The target was a CdiI immunity protein domain-containing protein from Streptomyces.

Target sequence: MREQIISAVQALSDPDHQRRVWIERQYPHPGYFDDLTMNIHILYDDTAVLDDPSAAIGTTLRDASEARTIQCLADRLDEILDALEPEADEAAYLGHPLWPGVVEAAAQAHAALTR

Starting nanobody, numbered sequentially along the chain: QVQLVESGGALVQPGGSLRLSCAASGFTSSVAFYRWYRQAPGKEREWVAAISGGKGRTTYEDSVKGRFTISRDDARNTVYLQMNSLKPEDTAVYYCAAITKSAAFYPPPDEEYYHWGQGTQVTVSS

All structures and binding effects described here were predicted by a model, and none was measured experimentally.

## Candidate 1: R35M/S102Q

The starting nanobody served as the template. Its R35 (CDR1) formed salt bridges with target E85 and E87 and touched P86, while its S102 (CDR3) lay against target H41 and Y44 and hydrogen-bonded to D45. R35M/S102Q ranked worse. No reliable bound structure emerged, so either the lost positive charge or the longer side chain at 102 could have been responsible.

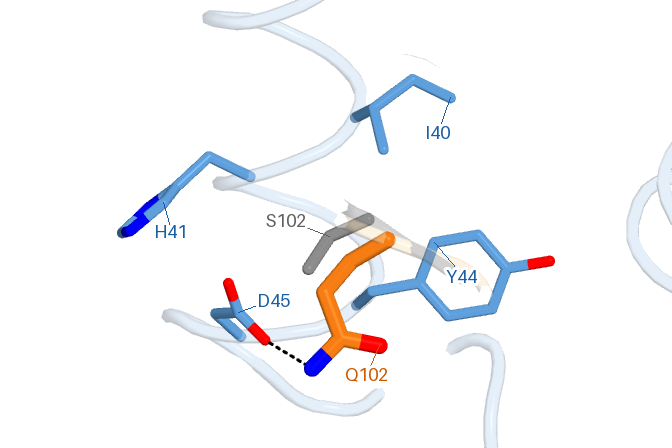
S102Q, with the old side chain gray, the new one orange, and target I40, H41, Y44 and D45 blue. Each close-up shows one of several predicted models, with close polar atoms joined by dashes; the text counts only contacts that most of the models share.

## Candidate 2: R35M/A104W

R35M was next paired with a substitution at A104 (CDR3), which grazed target L81, P86 and Y93. This candidate ranked far lower than the template. Its binding geometry was uncertain, though tryptophan may have been too bulky for the space around alanine.

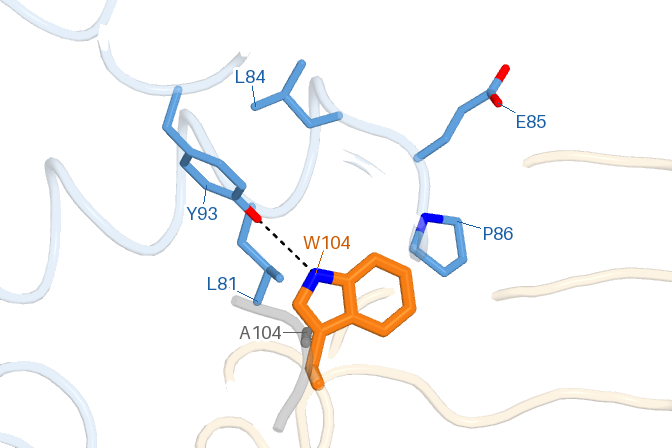
A104W with target L81, P86 and Y93.

## Candidate 3: S52G/S102T

Both replaced serines made hydrogen bonds, S52 (CDR2) to target D82 and S102 to target D45. The candidate was predicted to bind much worse and could not be placed confidently. Glycine removes a hydroxyl and threonine adds a branch, and either might have disturbed the fit.

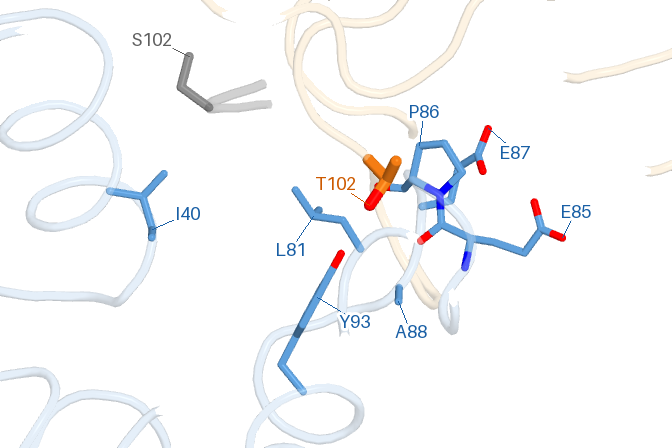
S102T overlaid on the template's pose, with target I40, L81, P86 and Y93.

## Candidate 4: S102Q/F105I

S102Q returned alongside a substitution at F105 (CDR3), whose ring nestled among target L36, I40, L77, L81 and Y93. The pair ranked far worse, without a dependable pose. Isoleucine may have filled this hydrophobic pocket poorly, although its effect was not tested alone.

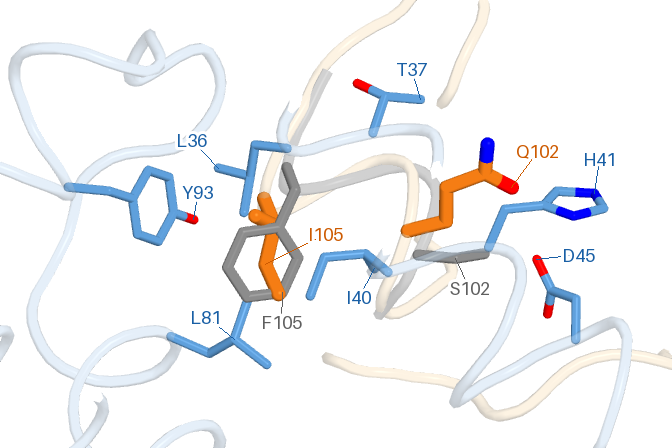
S102Q/F105I with target L36, I40, H41, D45, L81 and Y93.

## Candidate 5: A104P/F105D

These substitutions changed the lightly touching A104 and its pocket-filling neighbour F105. The result was expected to be a much weaker binder. Its contacts could not be established, but burying a carboxylate is generally costly, and proline may have constrained the loop.

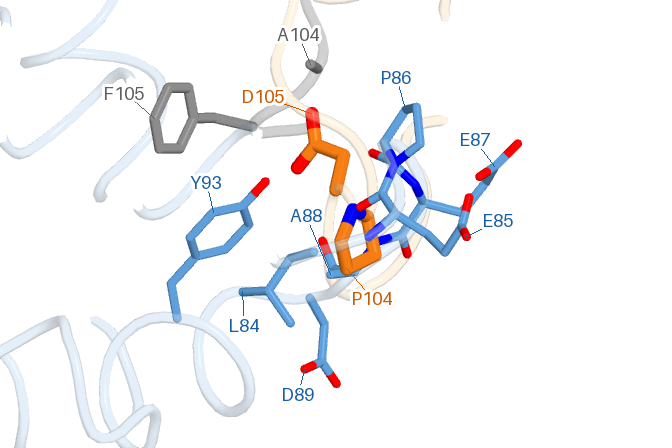
A104P/F105D overlaid on the template's pose, with target L84 through D89 and Y93.

## Candidate 6: F105E/Y106G

Two CDR3 rings were replaced: F105 in the pocket and Y106, which rested on target T37. The candidate ranked far lower, and no convincing complex was obtained. A plausible cause was the loss of aromatic surface combined with a charge directed at nonpolar residues.

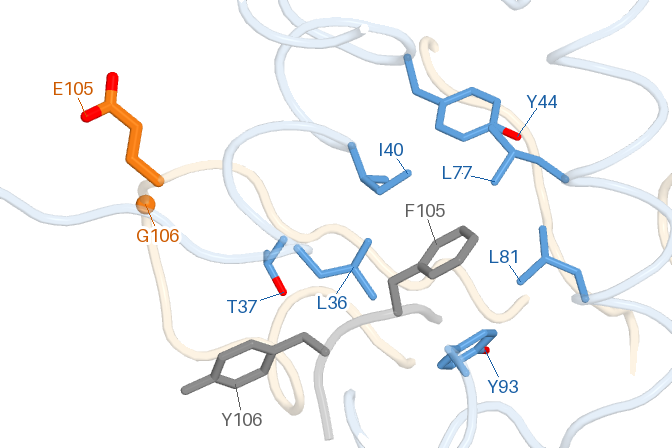
F105E/Y106G overlaid on the template's pose, with target T37, I40, L81 and Y93.

## Candidate 7: R35K/R57K

Lysine replaced both R35, the partner of target E85 and E87, and R57 (CDR2), which hydrogen-bonded to the backbone of target D82. The ranking was essentially unchanged, and the starting design remained the template. K35 touched target P86 without salt bridges, K57 merely leaned on target D82, and binder F33 lost contact with target P86. The arginines' specific bonds thus seemed dispensable when positive charge was kept.

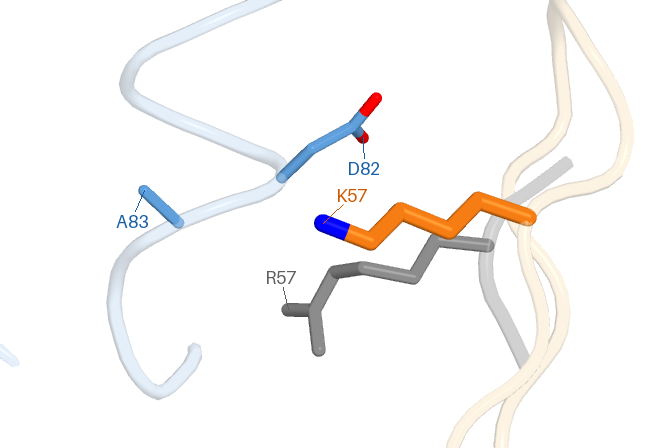
R57K with target D82 and A83.

## Candidate 8: Y106I/P108G

In CDR3, Y106 contacted target T37, whereas P108 had no persistent partner. Y106I/P108G ranked higher and became the template. I106 kept the contact with target T37, and G108 only brushed target E87. These contacts hardly explained the gain, though replacing proline may have let the loop settle more comfortably.

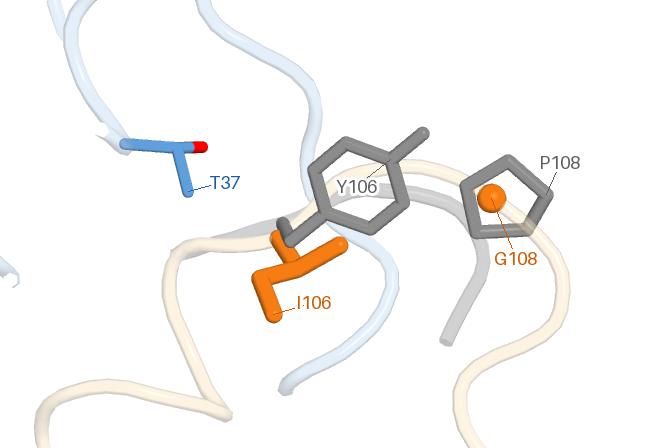
Y106I/P108G with target T37.

## Candidate 9: F33L

F33 (CDR1) lay against target P86. With leucine there, the candidate was predicted to bind about as well as the template, which was retained. L33 touched the same proline, suggesting that this contact did not require an aromatic ring.

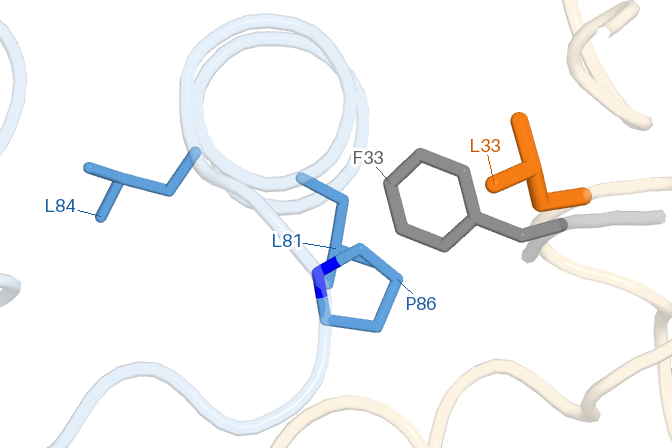
F33L with target L81, L84 and P86.

## Candidate 10: F105L/G108S

Leucine replaced the pocket residue F105, and serine replaced G108 beside target E87. This candidate ranked worse. L105 touched target I40, Y44, L81 and Y93 but no longer reached L36 or L77. Backbone hydrogen bonds appeared from S108 to target A88 and from A104 to target Y93, yet incomplete filling of the pocket probably outweighed them.

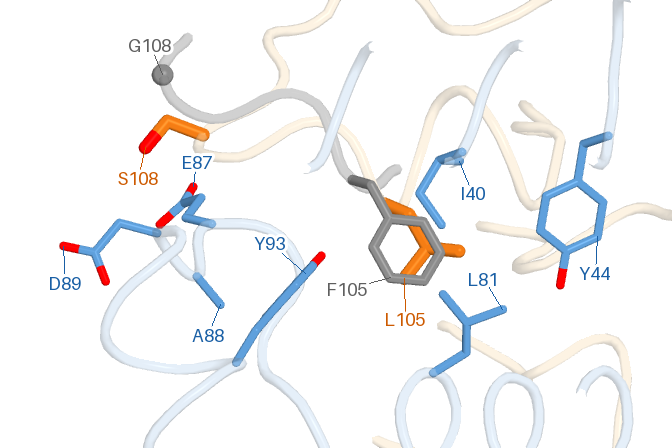
F105L/G108S with target I40, Y44, L81, A88 and Y93.

## Candidate 11: F33N/F105T

Small polar residues replaced F33, on target P86, and F105, in the pocket. Binding was predicted to be far worse. No trustworthy pose was available, but the result was consistent with a need for nonpolar bulk at one or both positions.

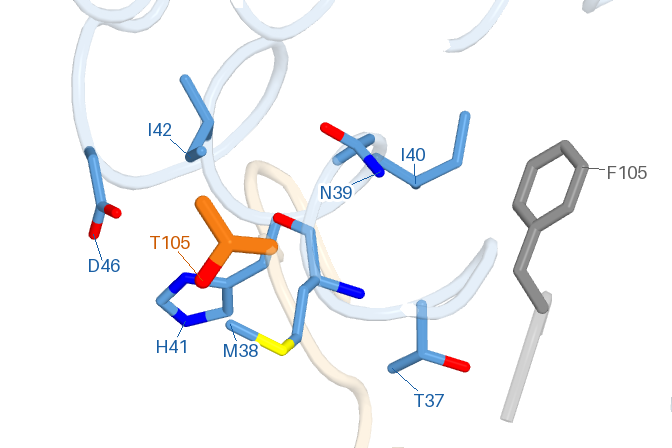
F105T overlaid on the template's pose, with target T37, I40 and H41.

## Candidate 12: F33W/D110S

F33 touched target P86, while D110 (CDR3) pressed against the similarly charged target E87. F33W/D110S was expected to be a stronger binder and became the template. W33 only grazed target L81, and S110 had no steady partner. Elsewhere, the A104 backbone bonded to target Y93 and F105 reached target Y44, while P107 left target D89. Relief of charge repulsion was a likely contributor, although neither substitution was isolated.

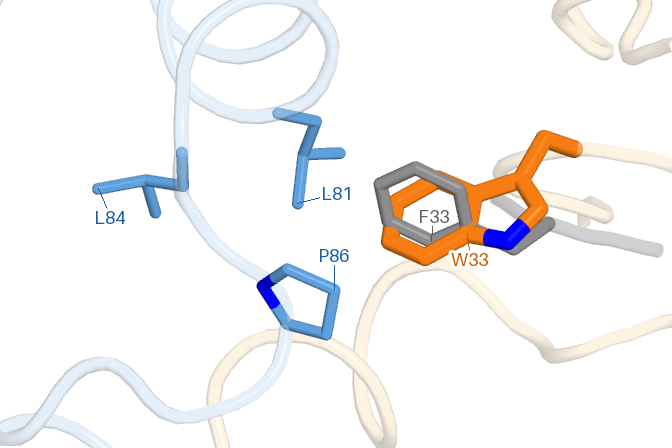
F33W with target L81, L84 and P86.

## Candidate 13: S30T/S52G

S30 (CDR1) hydrogen-bonded to target D51, and S52 by now made only glancing contact with target D82. The double substitution ranked lower. T30 and G52 preserved those respective contacts, leaving the decline unexplained, although glycine might have loosened CDR2.

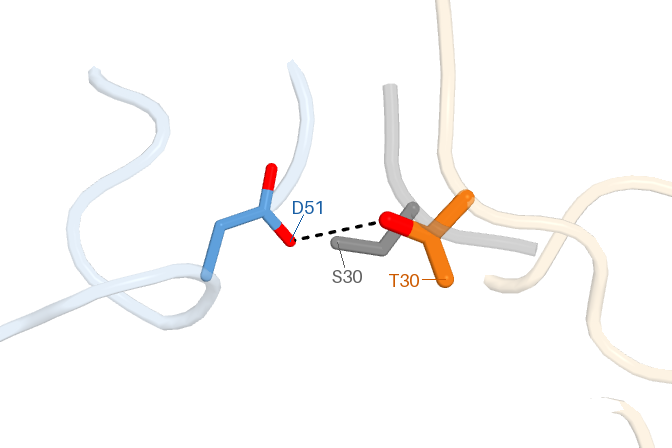
S30T with target D51.

## Candidate 14: G54K/I106W

G54 (CDR2) had no lasting target contact, and I106 rested on target T37. The candidate was expected to be a weaker binder. Nevertheless, K54 formed salt bridges with target D75 and D78, W106 still touched target T37, and S110 engaged target P86 and E87. A104 lost its bond to target Y93 and F105 its contact with target Y44, so a shift in CDR3 may have offset the additions.

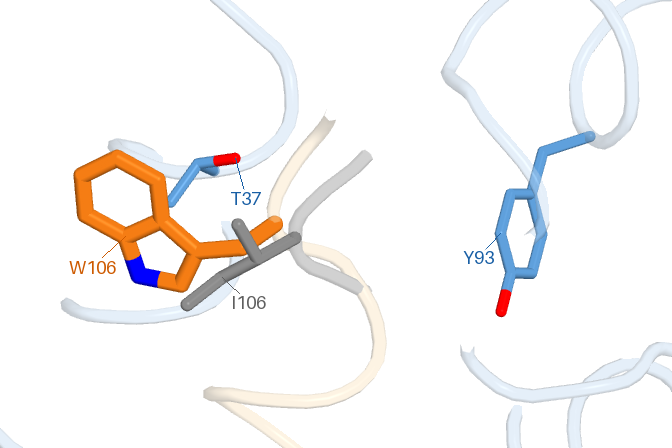
I106W with target T37 and Y93.

## Candidate 15: T28I

T28 (CDR1) made no sustained contact with the target. T28I ranked far better and became the template. I28 had no steady partner either, but W33 now lay against target E85 and P86, and the G54 backbone bonded to target D82. Meanwhile, S30 and A104 lost their hydrogen bonds to the target, and F105 left target Y44. The benefit was presumably indirect, perhaps through a reshaping of CDR1.

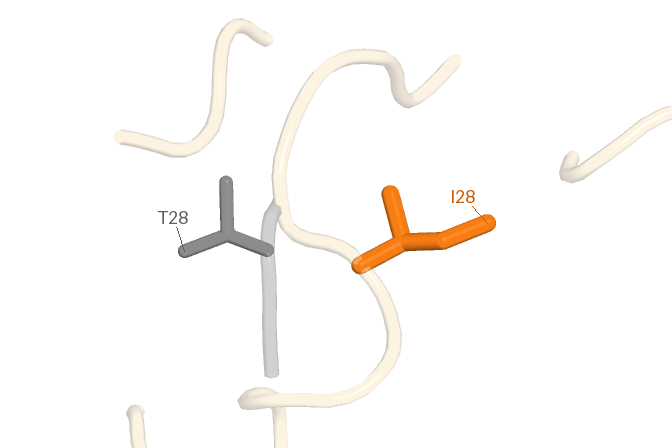
T28I with the old binder overlaid on the new pose, and no target residue close enough to draw.

## Candidate 16: W33Y/I106R

W33 hydrogen-bonded to the backbone of target L81 and L84 and covered E85 and P86, while I106 lightly touched target T37 and E87. W33Y/I106R was predicted to bind far worse. Y33 kept its predecessor's contacts except target E85, and R106 lay on target T37. Binder T59, I99 and P107 lost their packing against target E85, P86 and D89, respectively. Either the smaller ring or the new charge may have loosened the fit along this target loop.

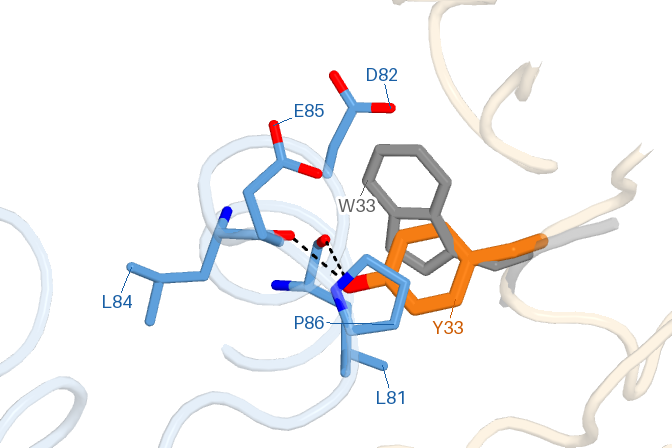
W33Y with target L81, L84, E85 and P86.

## The final design and the target's preferences

Candidate 15 ranked highest overall. It carried T28I/F33W/Y106I/P108G/D110S and was expected to be a much stronger binder than the start, with a confidently modelled interface.

Final sequence: QVQLVESGGALVQPGGSLRLSCAASGFISSVAWYRWYRQAPGKEREWVAAISGGKGRTTYEDSVKGRFTISRDDARNTVYLQMNSLKPEDTAVYYCAAITKSAAFIPGPSEEYYHWGQGTQVTVSS

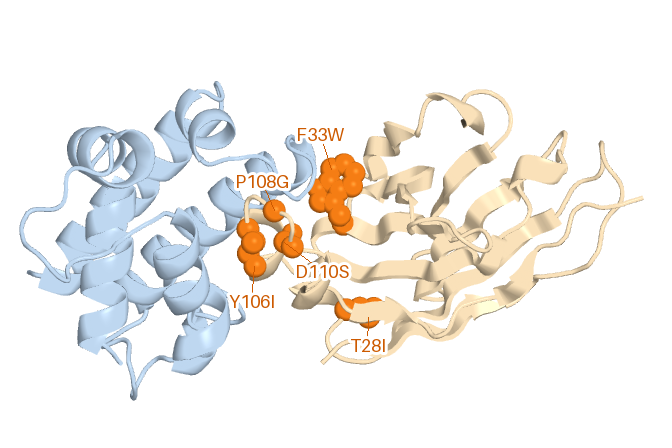
The final complex, with the target pale blue, the binder pale orange and side chains differing from the start as orange spheres.

The predictions favored a hydrophobic anchor surrounded by polar partners for the target's acidic residues. Binder F105 filled the pocket formed by target L36, I40, L77, L81 and Y93, and every candidate replacing it ranked lower, though always with a second substitution. Nearby, the small S102 bonded to target D45, and K101 paired with target D78.

A second patch centred on target residues 81 to 87. Binder W33 combined hydrogen bonds to the target backbone with broad packing, R35 and I99 touched target P86, and CDR2 surrounded target D82 with hydrogen bonds from S52, G54, K55 and R57. The favored combination also kept a positive residue at binder position 35, with isoleucine at 28 and 106, glycine at 108 and a neutral serine at 110.

Although mostly drawn from paired substitutions, the predictions argued against smaller or charged residues at binder position 105, added bulk at 102 or 104, glycine at 52, tryptophan or arginine at 106, and an acid at 110 facing target E87.